Client: Which surface of the bacterial small ribosomal subunit protein bS6 does this 87-residue minibinder cover?

The target sequence: MRKYELMLILNPELGDAGAATLLAEVKTELEAVGTKIDKEDIWGVKDLAYKINNSKTGYYVLFNLSLEKGDFFAVTNHFNLKKDIWRNMFVRLED

The starting design: GKKIRVRKYKLPNPPIGSSKNPDEFSEEEKILVIEVYSHFNYRPGEVVKKRKEDGKIIVEIFEEDEDEPIAIMILNPDGTVIVIDFN

A model of the two together, with the target as the first chain:
């Protein structure tokens, strides 16, 4: 069992309700590839050091994940196609 | 043959080295890492390992579950970022 963090930067104009709807899709896709979601940590709107889509802020979410087999390639491809997911980064945690 | 490319730039107001526990990353440090990582447009399916070493944040970027990184980012306390690409 491998442990990961997934950090997302979402379009802050979605608001909390719009973000929750998008995150439900994210969680469905993670689970479809065998990912267990250990924790969802919503940080909300934060300043960006560099603008994204002419915005000075982004909506930050951190997931703690577990994955037994496979990788996140397909999930990352899908996230990159979602216009309101501005950034995603998977971090593999050490034992 | 493969080439090694080294890139340098300076971050504004870096919070690097603010956490007293070298195995923990503060919220600000985690935001910094994704921001720097995103700056380089790495490919889908990449996985990051990060650690603290000598007051620096070391970020290694891997394809899938490979043992060797394709790039290393070194985030220094003074805001200097060094990126080493192995492609």
């Amino acid at each position: 069992m491998r442990k990961y963090e997934l950090m997302l930067i979402l379009n802050p104009e979605l608001g909390d309700a719009g973000a929750a709807t998008l995150l439900a899709e994210v969680k469905t896709e993670l689970e479809a590839v065998g990912t267990k979601i250990d924790k969802e940590d919503i940080w909300g709107v934060k300043d960006l050091a560099y603008k994204i889509n002419n915005s000075k802020t982004g909506y930050y979410v951190l997931f703690n994940l577990s994955l037994e087999k496979g990788d996140f390639f397909a999930v990352t491809n899908h996230f990159n196609l979602k216009k309101d997911i501005w950034r995603n980064m998977f971090v593999r945690l050490e034992d | 043959g493969k080439k090694i490319r080294v890139r340098k730039y300076k971050l504004p107001n870096p919070p690097i080295g603010s956490s007293k526990n070298p195995d923990e990353f503060s919220e600000e440090e985690k935001i910094l890492v994704i921001e720097v990582y995103s700056h380089f447009n790495y490919r889908p399916g990449e996985v990051v390992k990060k650690r603290k070493e000598d007051g620096k944040i070391i970020v290694e970027i891997f394809e899938e579950d490979e043992d060797e990184p394709i790039a290393i980012m070194i985030l220094n306390p003074d805001g200097t970022v060094i990126v080493i690409d192995f492609n």

Consultant: Mostly the face of its sheet. The binder's first helix lies across target M7, I9, W43, Y60 and M89 and reaches the loop around A49, while its second strand pairs with the target backbone at F90 and R92. All structures and binding outcomes here come from computation, not measurement.

Client: The first step makes the binder mutations K10I, L11Y, I31Y and E35Y. What happens?

Consultant: Predicted affinity decreases sharply, and no reliable complex emerges. In the starting design, I31 rests on target W43 and Y60, while E35 lies against L48 and hydrogen-bonds to the A49 backbone. Two tyrosines may crowd this area, though no mutation is tested alone.

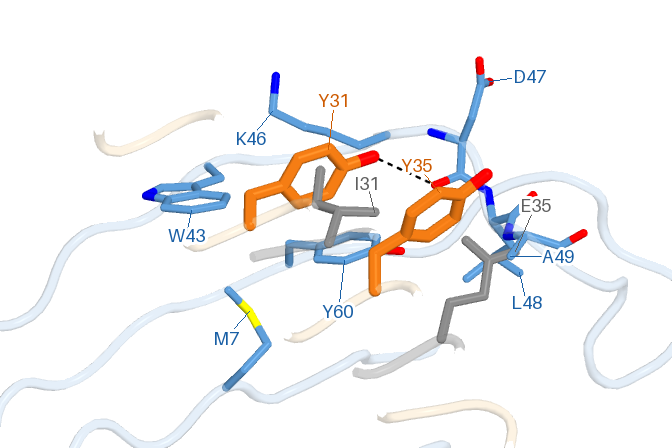
E35Y and I31Y near target W43, L48, A49 and Y60, with old side chains gray, new ones orange and target residues blue. The close-ups each come from a single predicted structure, whose polar contacts are dashed; the text counts only contacts that most of the models share.

Client: What about E35F with V47M?

Consultant: The pair scores far below the start, again without a dependable pose. Phenylalanine cannot make the side-chain hydrogen bond of E35, and methionine is longer than the valine fitted against target Y4 and R92. Either could be responsible.

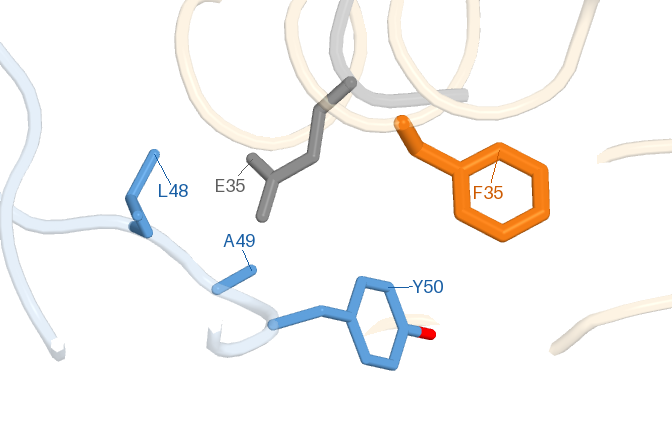
E35F laid onto the earlier design's pose, beside target L48, A49 and Y50.

Client: And V33I with V47E?

Consultant: They are predicted to destabilize the complex severely, leaving its arrangement uncertain. Binder V33 touches target M89, and isoleucine is a modest enlargement. Both replacements tried at 47 lengthen the side chain, which suggests limited room there, although both come with another mutation.

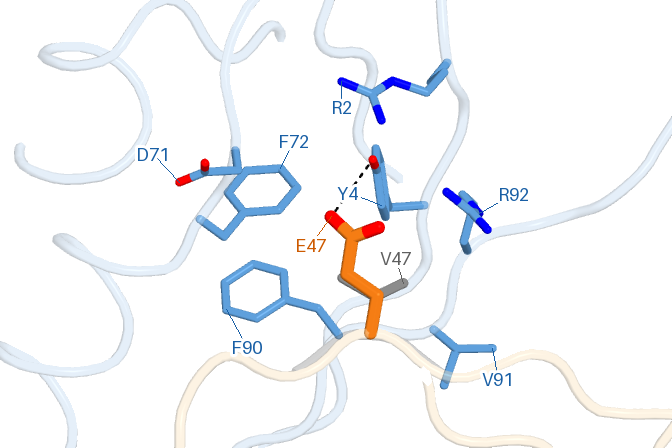
V47E among target Y4, F72, F90 and R92.

Client: How do P44H, E46K, K49L and D65A fare?

Consultant: Predicted affinity is essentially unchanged. Binder L49 touches target V91 and removes a positive charge near R92, but the new K46 brings another close. A65 gives up the salt bridge to target R2, and H44 only grazes T76. Gains and losses may cancel, so the start remains the working design.

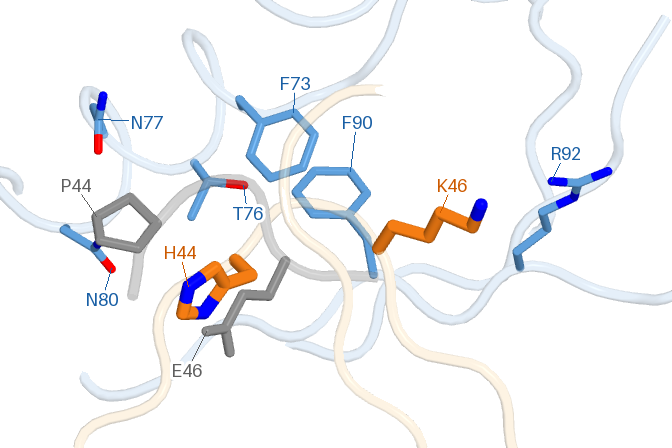
P44H and E46K with target F73, T76, F90 and R92.

Client: Next come E27K and K50L.

Consultant: These are predicted to boost binding, and both enter the working design. Surprisingly, binder 27 loses its salt bridge to target K46 and binder 50 its bridge to E5, while they keep their contacts with W43 and V91 respectively. Elsewhere, binder K30 gains target M7, I34 gains N88, and E64 pairs with R2. Those new contacts may outweigh the lost bridges, since exposed ion pairs often contribute little.

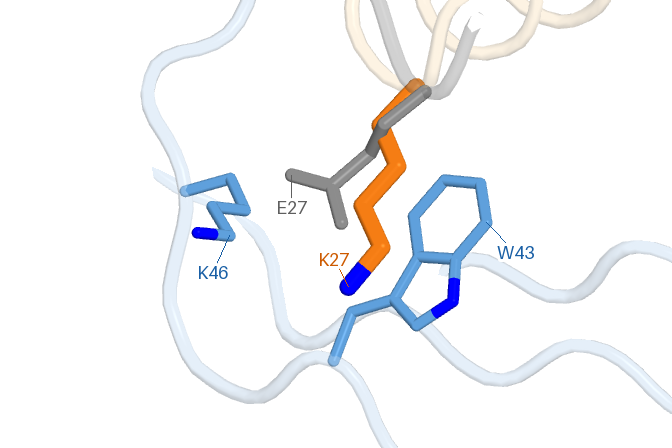
E27K beside target W43 and K46.

Client: What follows from K30V, P44T, E46L and V48L?

Consultant: The variant scores below the working design. Binder V30 still touches target W43 but loses M7 and the salt bridge to E5. L48 preserves the strand pairing, and T44 adds a hydrogen bond to target N80. Losing lysine's reach and charge at 30 is a plausible cause.

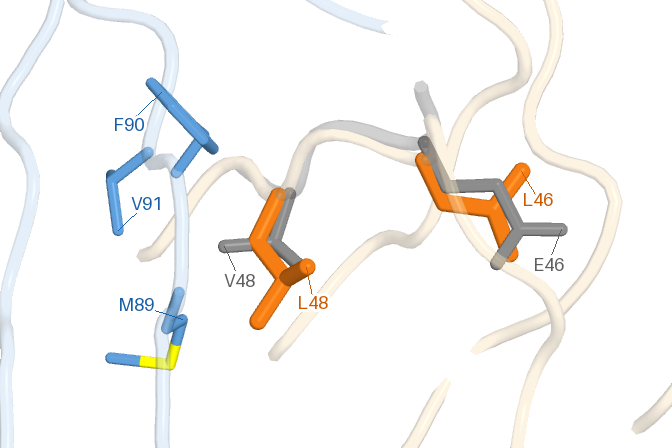
V48L and E46L along target M89, F90 and V91.

Client: Suppose we make I31L, I34M, S38A and V48I.

Consultant: That set is predicted to impair binding. Binder L31 loses target K46, and E64 loses its links to R2 and Y4. Yet M34 keeps the isoleucine's partners and adds L8, while A38 and I48 keep theirs. The contacts single out no clear cause.

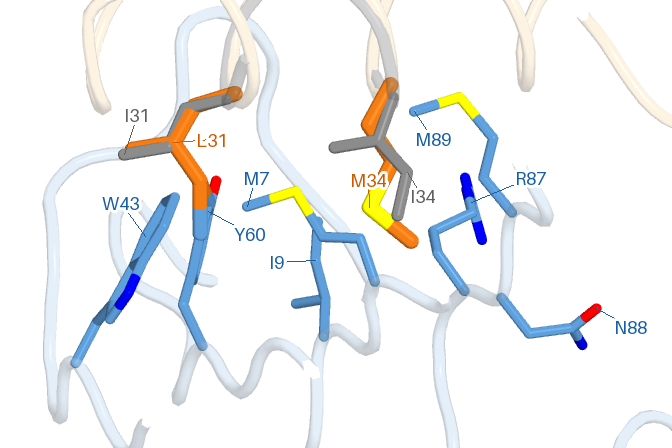
I34M and I31L against target M7, I9, W43, Y60 and M89.

Client: How about L11V, K27N, L32I and E35D?

Consultant: They score level with the working design and are not kept. The shorter binder D35 still hydrogen-bonds to target Y60 and the A49 backbone, though it loses L48 and the bond to Y50. N27 stays on W43, so lysine seems dispensable there.

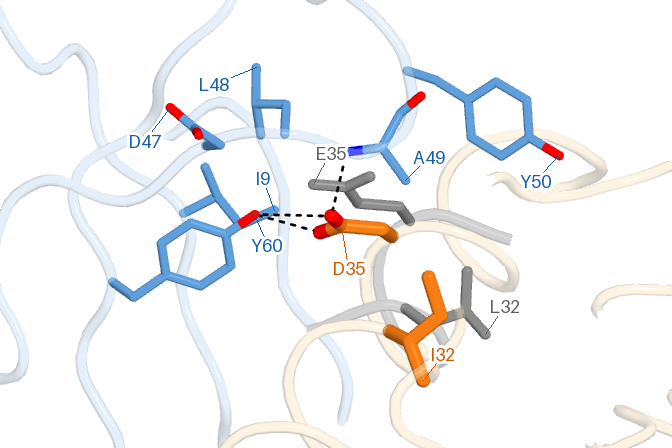
E35D and L32I near target L48, A49, Y50 and Y60.

Client: What do I31M, E35L, S38T and G55D do?

Consultant: Predicted affinity increases, and all four are carried forward. Binder L35 trades glutamate's side-chain hydrogen bonds for wider nonpolar contact, adding target I9 and I52 to L48, A49 and Y50. M31 keeps its neighbors and bonds through its backbone to Y60, T38 gains a hydrogen bond to R87, and D55 makes no lasting contact. Leucine plausibly suits this hydrophobic patch without an aromatic ring's bulk, but the credit belongs to the set.

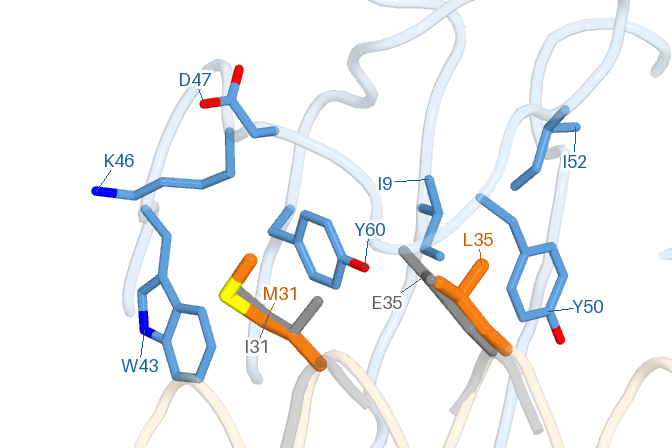
E35L and I31M with target I9, W43, Y50, I52 and Y60.

Client: And L11F with H39K?

Consultant: Predicted binding holds steady, so neither is kept. Both binder positions go from brushing target Y50 to resting against it. Extra contact at this rim apparently adds little.

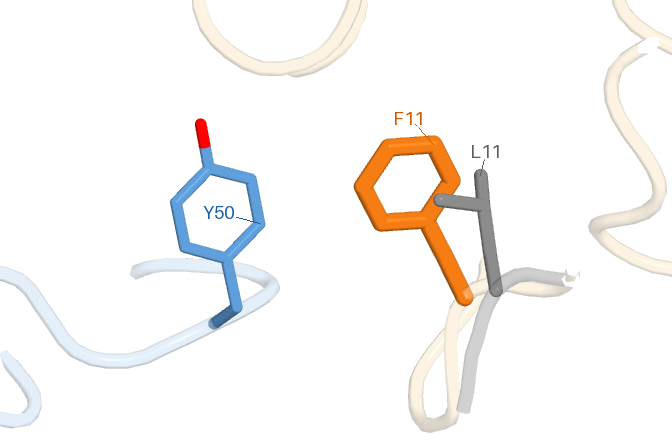
L11F next to target Y50.

Client: What is the result of K27W and E64Y?

Consultant: They are predicted to diminish binding. Binder W27 touches target K46 as well as W43, and Y64 replaces a like-charge pairing with D71 by direct contact. Both look helpful, but binder M31 loses its backbone bond to target Y60. Perhaps the larger rings shift the helix.

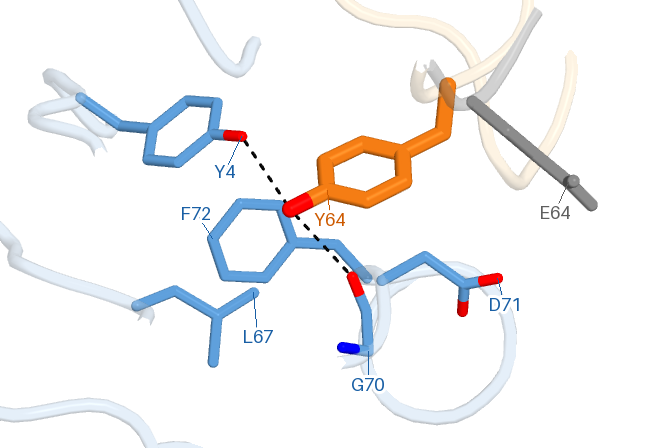
E64Y near target Y4, D71 and F72.

Client: Now take K27E, K30E, L35K and L50F.

Consultant: The variant scores far below the working design, with no trustworthy placement. Binder E30 would face target E5 with the same charge, and K35 would bring a charge into the patch around I9 and I52. Position 35 has accommodated acids, so charge alone cannot explain that site. E27 restores the starting residue, and F50 adds bulk by target V91.

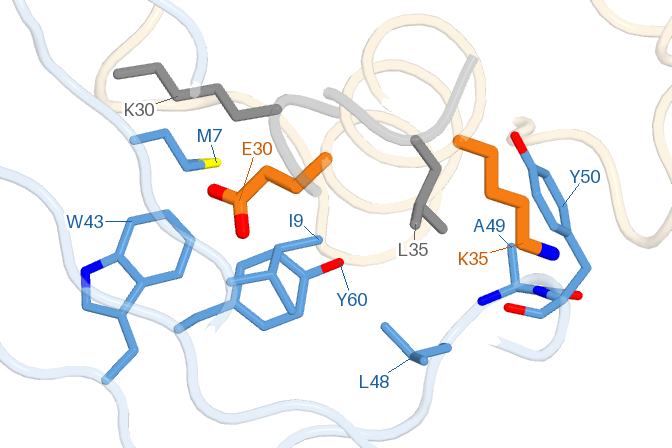
L35K and K30E laid onto the earlier design's pose, near target M7, I9, W43 and Y50.

Client: What about I34S, V36I, P44E and M73L?

Consultant: They are predicted to impair binding greatly. Binder I34 spans target M7, L8, I9, R87, N88 and M89, whereas serine retains only M7 and M89. E44 loosens contact with the target helix around T76, while I36 and L73 contribute little or no contact. A small polar residue amid the hydrophobic center is the likeliest problem.

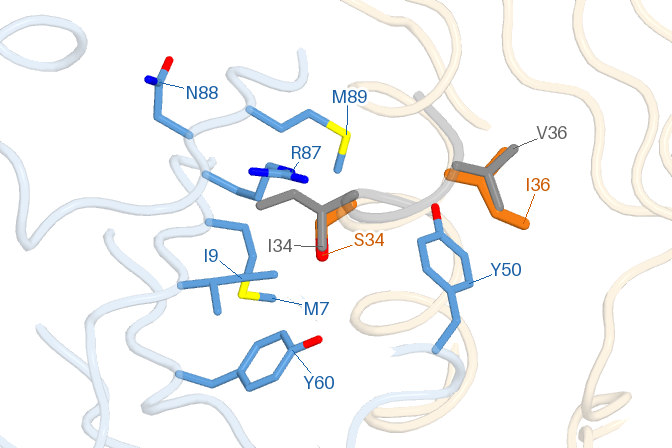
I34S and V36I with target M7, I9, Y50 and M89.

Client: And I34V, K49A, L50D and E64D?

Consultant: Predicted affinity stays about the same, and the working design stands. Binder V34 also loses contacts but, unlike serine, stays nonpolar and holds target I9. A49 sheds both the repulsion from target R92 and a salt bridge to E94. D50 hardly reaches V91, suggesting that leucine is not essential there, and D64 remains near D71.

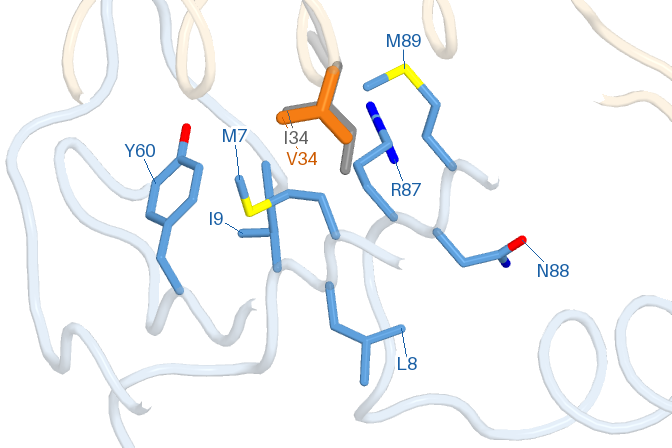
I34V facing target M7, I9 and M89.

Client: How do M31D, I34Y, G45W and V48M turn out?

Consultant: They are predicted to destabilize the complex drastically, and no credible pose remains. Aspartate would put a charge against target W43 and Y60, while the other three add bulk at the helix center, near target F73 and along the paired strand. Any could disrupt the fit.

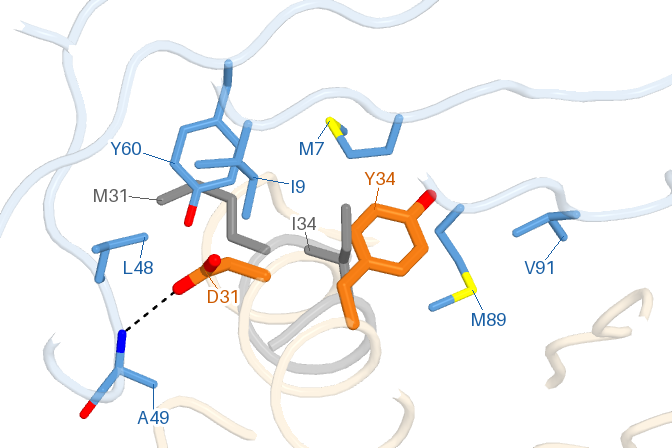
I34Y and M31D near target M7, I9, Y60 and M89.

Client: What about G17I, N41A, E46R and E66D?

Consultant: These are predicted to improve binding, and all join the working design. Only binder R46 contacts the target, lying against F73, as arginine often does with aromatic rings. Binder P44 leaves the target helix, while the unchanged Y42 gains hydrogen bonds to target N80 and N88. A rearranged loop may explain the gain.

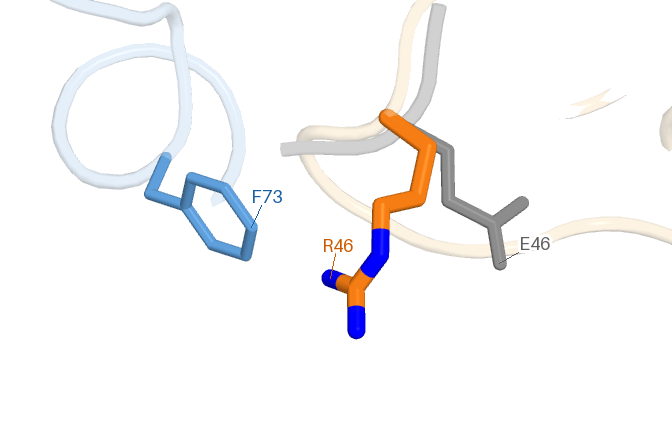
E46R beside target F73.

Client: Which design comes out best overall?

Consultant: This last one, which scores far above the start and has a confidently predicted interface. It carries G17I, E27K, I31M, E35L, S38T, N41A, E46R, K50L, G55D and E66D.

Its sequence: GKKIRVRKYKLPNPPIISSKNPDEFSKEEKMLVILVYTHFAYRPGRVVKLRKEDDKIIVEIFEEDDDEPIAIMILNPDGTVIVIDFN

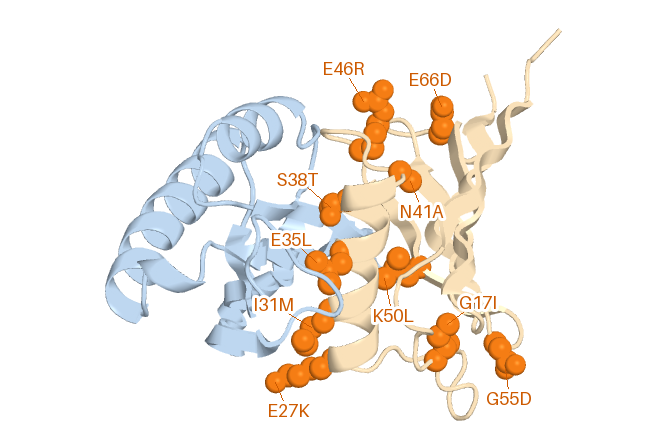
The whole final complex, with the target pale blue, the binder pale orange and side chains that differ from the start as orange spheres.

Client: So what does this target want from a binder?

Consultant: The predictions favor a helix with medium-sized nonpolar side chains: methionine at binder 31 against target W43 and Y60, isoleucine or valine at 34 over M7, I9 and M89, and leucine at 35 by I9 and I52. Alongside it, they favor a strand paired with target F90 and R92, keeping valines at binder 47 and 48. Around that core, binder K30 meets target E5, T38 bonds to R87, Y42 bonds to N80 and N88, and R46 covers F73. Binder 49 and 50 look more tolerant.

They disfavor aromatic rings at binder 31, 34 and 35, serine at 34, lysine at 35, acids at 30 and 31, and larger residues at 47 and 48. Because the mutations always come in groups, each preference is an inference.